# Variants of a minibinder against a Campylobacterales toxin

The target was a toxin from Campylobacterales, or possibly one domain of it.

Target sequence: MYKWNEDKNSTLKSQRGFSFDDVLSEMKENGVLDNYKHPNVDKYPNQYIYVIELGGYVHYVPYVFDGDDIFLKNIIPSRKLHKKYAKEK

Starting binder sequence: SNEDAADVGGLGSKLSRSERKAFNMLNPNIEAMREQGISDEAIISLTRSALSETGVTSAADLIKNIKDVYRTLARLVEEHKASQ

Folding the sequences together gives this model.
Amino acid sequence: MYKWNEDKNSTLKSQRGFSFDDVLSEMKENGVLDNYKHPNVDKYPNQYIYVIELGGYVHYVPYVFDGDDIFLKNIIPSRKLHKKYAKEK
Amino acid sequence: SNEDAADVGGLGSKLSRSERKAFNMLNPNIEAMREQGISDEAIISLTRSALSETGVTSAADLIKNIKDVYRTLARLVEEHKASQ
């Protein structure tokens, strides 16, 4: 099951226009552009990344495993990933 | 790049377009299998079997059934290792 902090979710929606619900909707409709372990293992040793397009721009969504569940931590726009993955359809 | 968007840890050329989306969602599991010494051929076979047993044919199916896919894949990996 996908989980998240609801206070964070509300803040993201109000400040960025996107919530974790929007992330799930995008993943269900189009999948992800990429999915990998966070490359900075020293700072983020158990963190993973979904790469997705939201509102025409590429974001990354850090997540961790919580038993059989997946906890989504944030939604972060990325110029670097946008340049890499924009127009991949 | 466009042509390698669904590389899936180097497996992409062996997979159909629809398979690449599902396998891409399972990239961390695929890397874990490689770390255990499981061959790419076996990884493809085990992952296909897990998707088949759970009835997953789309990204929406995968998201809806992700717990069952993880559990099924973990079981199949253990059975594979026990058979070696």
């Amino acid at each position: 099951m996908y989980k998240w902090n609801e206070d964070k979710n509300s803040t993201l929606k109000s400040q960025r226009g996107f919530s974790f619900d929007d992330v799930l909707s995008e993943m269900k409709e189009n999948g992800v552009l990429d999915n990998y372990k966070h490359p900075n293992v020293d700072k983020y040793p158990n963190q993973y990344i979904y790469v997705i397009e939201l509102g025409g721009y590429v974001h990354y969504v850090p997540y961790v495993f919580d038993g059989d569940d997946i906890f989504l931590k944030n939604i972060i726009p990325s110029r670097k990933l946008h340049k890499k993955y924009a127009k991949e359809k | 790049s466009n042509e390698d968007a669904a590389d899936v840890g180097g497996l992409g050329s062996k997979l159909s377009r629809s398979e690449r989306k599902a396998f891409n969602m399972l990239n961390p599991n695929i890397e874990a299998m490689r770390e255990q010494g499981i061959s790419d051929e076996a990884i493809i076979s085990l992952t296909r079997s897990a998707l088949s047993e759970t009835g997953v044919t789309s990204a929406a199916d995968l998201i809806k059934n992700i717990k069952d896919v993880y559990r099924t894949l973990a079981r199949l990996v253990e059975e594979h290792k026990a058979s070696q």

All structures and changes in binding described here were predicted by a computational model, and none was measured.

1. All told, the A5L+N24R variant was predicted to bind far more strongly than the starting design. In binder helix 1, Ala5 had only grazed target Leu33, whereas the larger Leu5 packed against target Tyr85. In helix 2, Arg24 kept the hydrogen bonds that Asn24 had made to the target's Val32 backbone and Asn35, and it also lay along target Val32, Leu33 and Asp34. Both longer side chains probably buried more surface, though their contributions could not be separated. This variant became the working design.

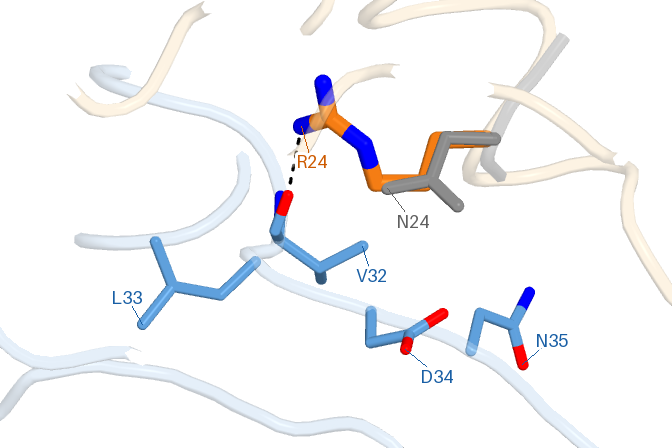
N24R beside target Val32, Leu33, Asp34 and Asn35, with the old side chain in gray, the new one in orange and target residues in blue. Here and below, any dashes link polar atoms that lie close in one sampled model; the text goes by what most predictions agree on, which may be fewer bonds.

2. The N2H variant's affinity was estimated to be close to that of the working design. Binder Asn2, at the start of helix 1, had rested against target Leu33 and Lys87, while His2 found no lasting contact. Those interactions therefore seemed to contribute little. The working design kept Asn2.

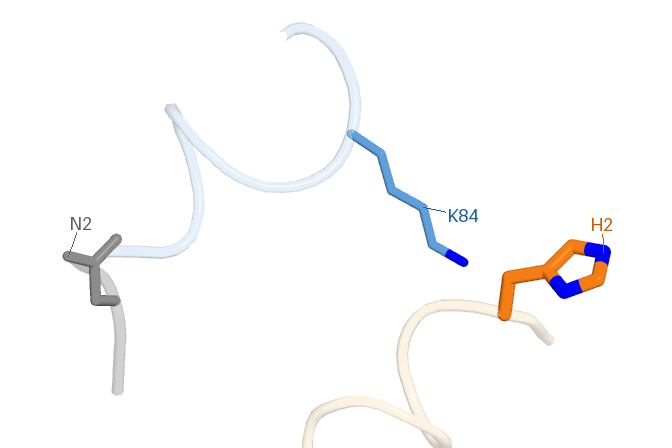
N2H with target Lys84, showing the old binder laid onto the new pose.

3. In the N2G+M25V variant, predicted recognition of the target was poorer than in the working design. Binder Gly2 lost the contacts of Asn2. In helix 2, Val25 retained the backbone hydrogen bond to target Asn35 but lacked methionine's packing against target Val32 and Tyr50, and neighboring Arg24 lost its own backbone bond to Asn35. Since losing the position 2 contacts had been tolerated before, the short, branched valine was the likelier cause, although glycine could also have loosened helix 1. Neither change was kept.

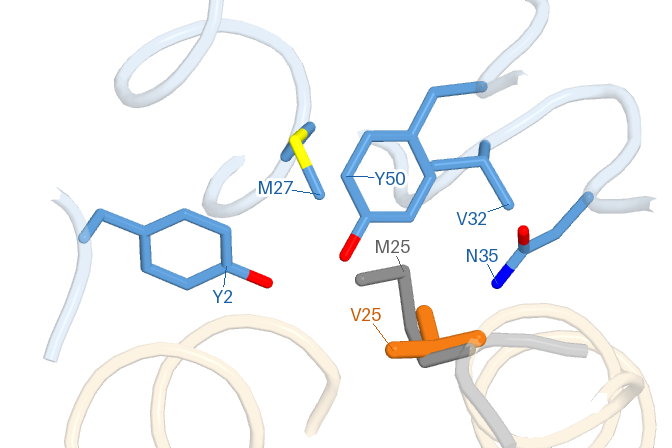
M25V among target Tyr2, Met27, Val32, Asn35 and Tyr50.

4. The binder with Y70W was expected to bind far less avidly than the working design. Tyr70, in binder helix 4, had sat against target Phe65 and Ile70. Trp70 touched both and reached target Asp68 as well, so lost contacts did not explain the result. The bulkier ring may have fitted this hydrophobic patch poorly, and Tyr70 stayed.

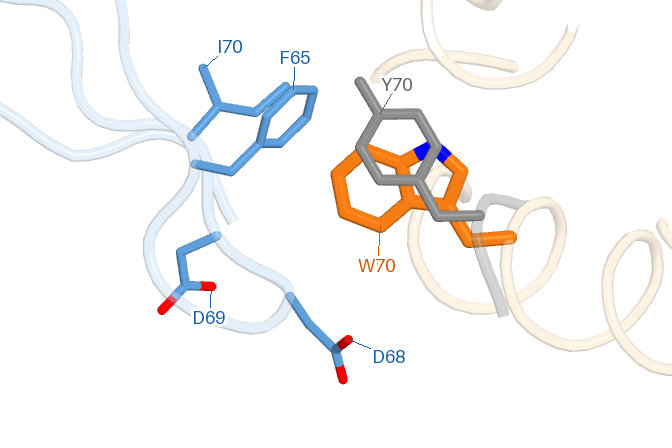
Y70W beside target Phe65, Asp68, Asp69 and Ile70.

5. Within the binder, the K21Q+M25N+A59D changes sharply decreased predicted affinity. The variant could not be placed reliably on the target, so its contacts were unknown. Previously, binder Lys21 had brushed target Asn30, Met25 had packed against target Val32 and Tyr50, and Ala59 in helix 4 had skimmed target Met27, Lys28 and Gly31. A polar asparagine on a hydrophobic patch, or an aspartate partly shielded from water, could each have been costly. All three changes were discarded.

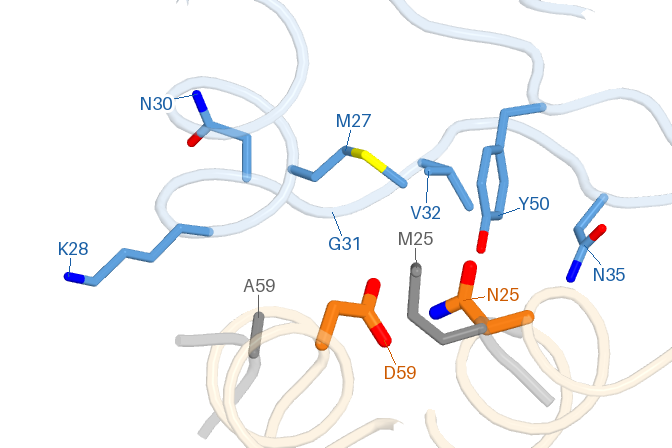
M25N and A59D with target Met27, Lys28, Asn30, Gly31, Val32, Asn35 and Tyr50.

6. When binding was modelled for the A60G variant, the result was near parity with the working design. Ala60 in binder helix 4 had leaned on target Lys28, which Gly60 hardly reached, and binder Leu5 also lost its contact with target Tyr85. Neither the alanine's methyl group nor that leucine contact appeared essential. With nothing gained, the working design retained Ala60.

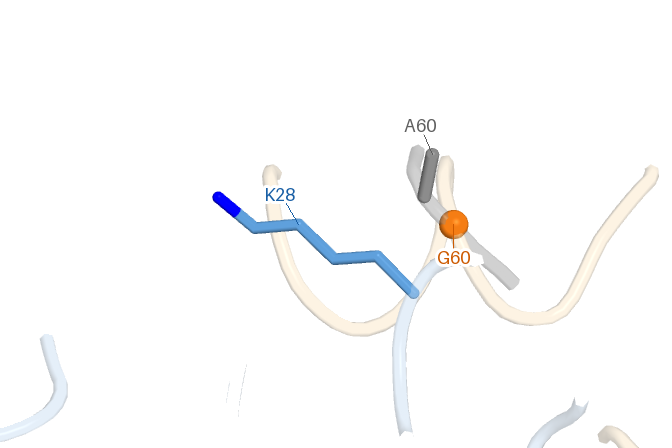
A60G next to target Lys28.

7. Overall, the L26S+A59W+I63E variant was predicted to bind far more weakly, and no dependable arrangement of the complex emerged. In the working design, binder Leu26 lightly touched target Asn35 and Ala59 made only glancing contacts, but Ile63 in helix 4 nestled among target Tyr2, Met27 and Lys28. Placing a charged glutamate in that largely nonpolar site was a plausible cause. Crowding by Trp59 or weaker internal packing from Ser26 was also possible, and none of the changes was carried forward.

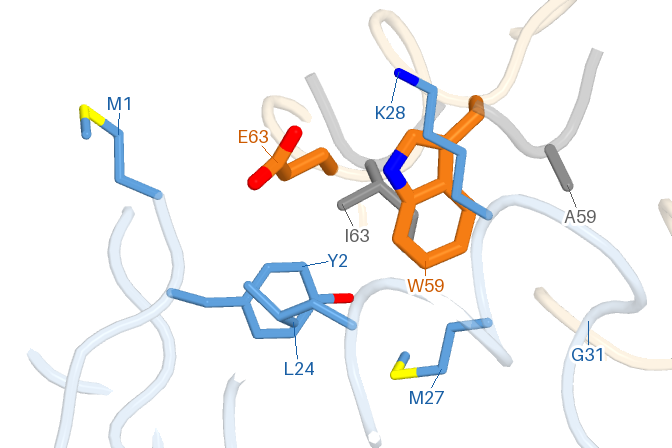
I63E and A59W with target Met1, Tyr2, Leu24, Met27, Lys28 and Gly31.

8. The R24L+M25V+R71Y variant's affinity was estimated to be far lower than that of the working design. Its position on the target was uncertain, leaving only the old contacts to reason from. Leucine had no polar group to match binder Arg24's hydrogen bond to the target Val32 backbone, valine lacked the reach of Met25, and tyrosine could not form the salt bridge between Arg71 in helix 4 and target Asp68. Both binding helices may thus have been weakened at once. The variant was set aside.

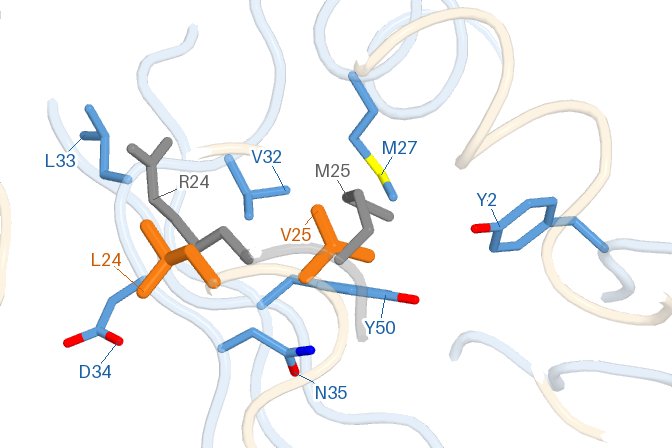
R24L and M25V with target Tyr2, Met27, Val32, Leu33, Asp34, Asn35 and Tyr50.

9. In the M25T+I63F variant, computed recognition of the target was far poorer, with no trustworthy bound structure. Threonine was shorter and more polar than binder Met25, which had reached target Val32 and Tyr50. Phenylalanine kept binder position 63 hydrophobic, but its rigid ring may have been too large for the space by target Tyr2, Met27 and Lys28. Either change could have been responsible, and both were dropped.

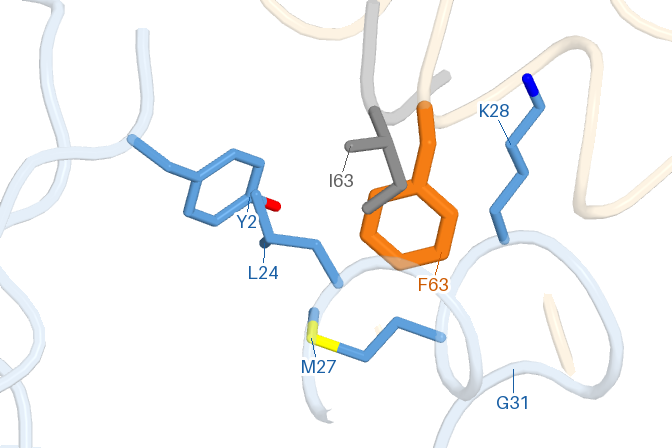
I63F among target Tyr2, Leu24, Met27, Lys28 and Gly31.

10. The binder with K67S was expected to bind more avidly than the working design. Lys67 in binder helix 4 had lain against target Asp68 without forming a salt bridge. Ser67 kept that contact and added hydrogen bonds to target Asp69 and to the backbones of target Met1 and Asp68. Binder Ile66 also gained packing against target Met1, while binder Leu5 and Arg24 lost touch with target Tyr85 and Leu33, respectively. A small hydroxyl side chain apparently suited these loops better than a long, positive one, despite their acidic residues. K67S entered the working design.

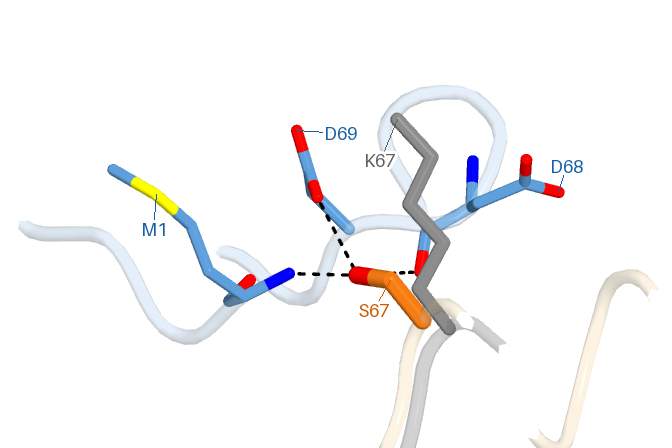
K67S beside target Met1, Asp68 and Asp69.

11. Within the binder, the Y70L change greatly decreased predicted affinity. Binder Tyr70 had been packing against target Phe65, Asp68 and Ile70, and with leucine there the complex could not be modelled with confidence. In this setting, the smaller side chain may have covered too little of the patch. The change was not adopted from this variant.

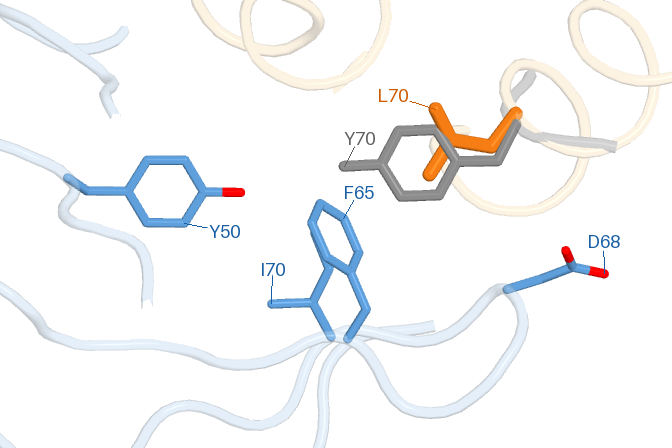
Y70L with target Tyr50, Phe65, Asp68 and Ile70, showing the variant laid onto the earlier design's pose.

12. When binding was modelled for the N27L+I63V+Y70L variant, the result was a gain over the working design. In binder helix 2, Leu27 still packed against target Asn35 but gave up Asn27's hydrogen bond to that residue's backbone. Val63 kept the partners of Ile63 and added target Leu24, while Leu70 met target Phe65 and Ile70 but not Asp68. Binder Ala60 gained a backbone-to-backbone hydrogen bond with target Lys28, and binder Ile66 reached target Ile70, although binder Met25 lost target Tyr50. The smaller valine may have let helix 4 settle closer, making leucine sufficient at position 70, but I63V was never separated from N27L. Comparison with variant 11 showed that the effect of Y70L depended on its companions. All three changes joined the working design.

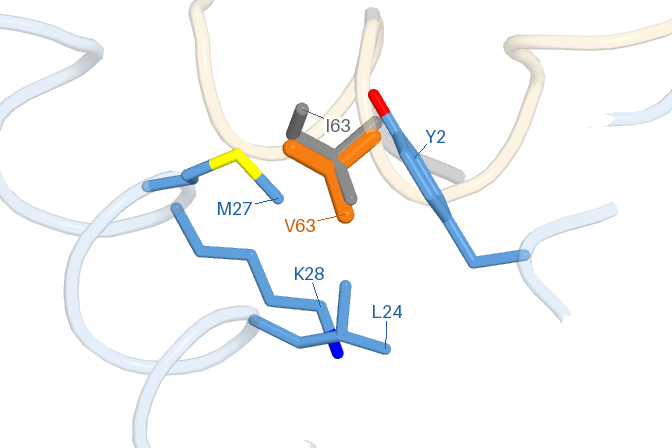
I63V among target Tyr2, Leu24, Met27 and Lys28.

13. All told, the K64D variant was predicted to bind far more weakly. Lys64 in binder helix 4 had only grazed target Lys28, and the variant had no well-defined placement, so the contacts offered little explanation. Aspartate might have seemed a natural partner for a target lysine, but it is a poor helix former and may have unsettled the segment carrying Ala60 and Val63. Lys64 was retained.

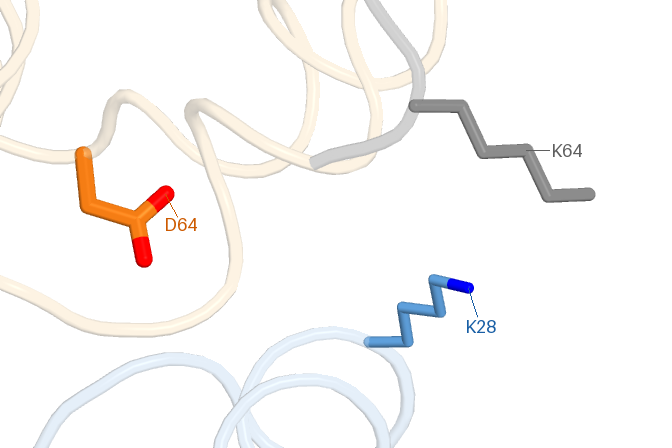
K64D with target Lys28, showing the variant laid onto the earlier design's pose.

14. The K21G+R24N+S67P variant's affinity was estimated to be far below that of the working design, and its binding geometry was unresolved. Binder Lys21 had merely brushed target Glu29 and Asn30, but Arg24 had packed against target Val32 and Asp34, and Ser67 had hydrogen-bonded to target Met1, Asp68 and Asp69. Asparagine shortened the reach of position 24, and proline removed the serine's hydroxyl. Glycine and proline also tend to disrupt helices, so several causes were plausible. None of the changes was kept.

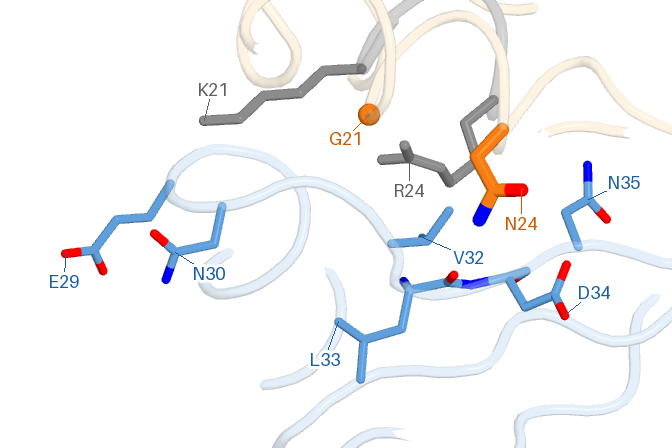
R24N and K21G with target Glu29, Asn30, Val32, Leu33, Asp34 and Asn35.

15. In the N29L+R71L variant, predicted recognition of the target was far poorer than in the working design. The binder took up a different pose, in which Leu29 in helix 2 packed against target Phe65, a residue that Asn29 had scarcely reached. Leu71 lay against target Met1 and Tyr2, and Arg71's packing and salt bridge with target Asp68 were gone. That charge pair may have helped orient the binder, although Leu29 could also have drawn it out of place. The working design was unchanged.

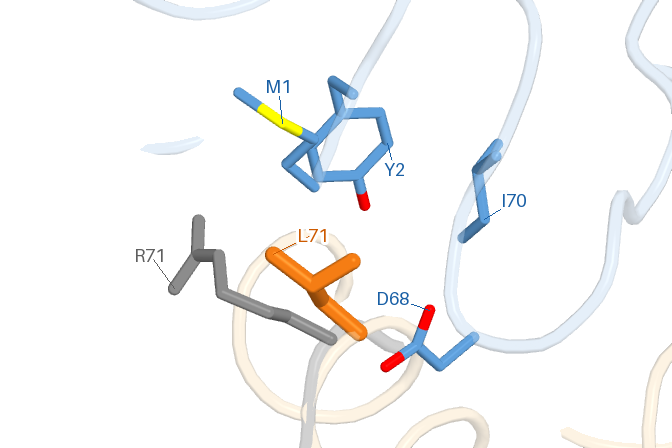
R71L with target Met1, Tyr2, Asp68 and Ile70, showing the old binder laid onto the new pose.

16. The binder with S13G was expected to bind far less avidly than the working design. Position 13 lay in a binder loop, and neither serine nor glycine made a persistent target contact, yet the pose shifted. Direct contacts could not explain the loss, though a more flexible loop may have altered how the helices were presented. Ser13 stayed.

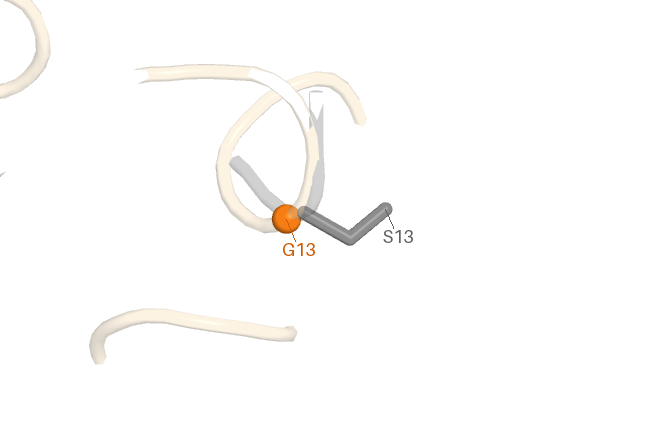
S13G, with no target residue close enough to be drawn.

The best design overall was variant 12, which carried A5L+N24R+N27L+I63V+K67S+Y70L. It was predicted to bind far more strongly than the starting design, and its interface was modelled with confidence.

Final binder sequence: SNEDLADVGGLGSKLSRSERKAFRMLLPNIEAMREQGISDEAIISLTRSALSETGVTSAADLVKNISDVLRTLARLVEEHKASQ

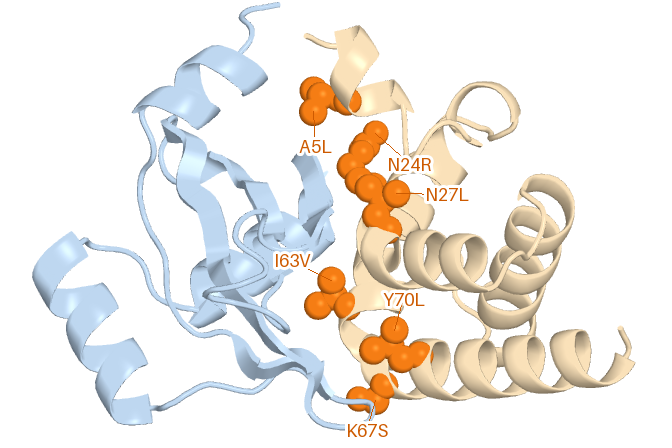
The whole final complex, with the target in pale blue, the binder in pale orange and the side chains that differ from the start as orange spheres.

Against this target, the predictions favored an interface carried by binder helices 2 and 4. On helix 2, they favored a long hydrogen-bonding side chain, Arg24, along target Val32 to Asn35, and a flexible hydrophobic one, Met25, against target Met27 and Val32. Binder Leu27 and Pro28 added nonpolar packing around target Asn35, with the proline also reaching target Tyr48 and Phe65. The contact between binder Leu5 and target Tyr85 was present in the final design but came and went across the series, suggesting a secondary role.

On helix 4, the predictions favored compact side chains: a small residue at 60 beside target Lys28, an aliphatic one at 63 among target Tyr2, Leu24 and Met27, and serine at 67 to bond with target Met1, Asp68 and Asp69. Binder Ile66 supplied hydrophobic packing, and Arg71 paired with target Asp68. Position 70 called for a hydrophobic fit to target Phe65 and Ile70, with leucine favored only alongside N27L+I63V.

The predictions disfavored tryptophan at binder position 70, aspartate at 64 and glycine at 13, each tested alone. With less certainty about the cause, they also disfavored combinations that shortened Met25, put a charge or a ring at 63, introduced proline at 67, or removed Arg24 or Arg71.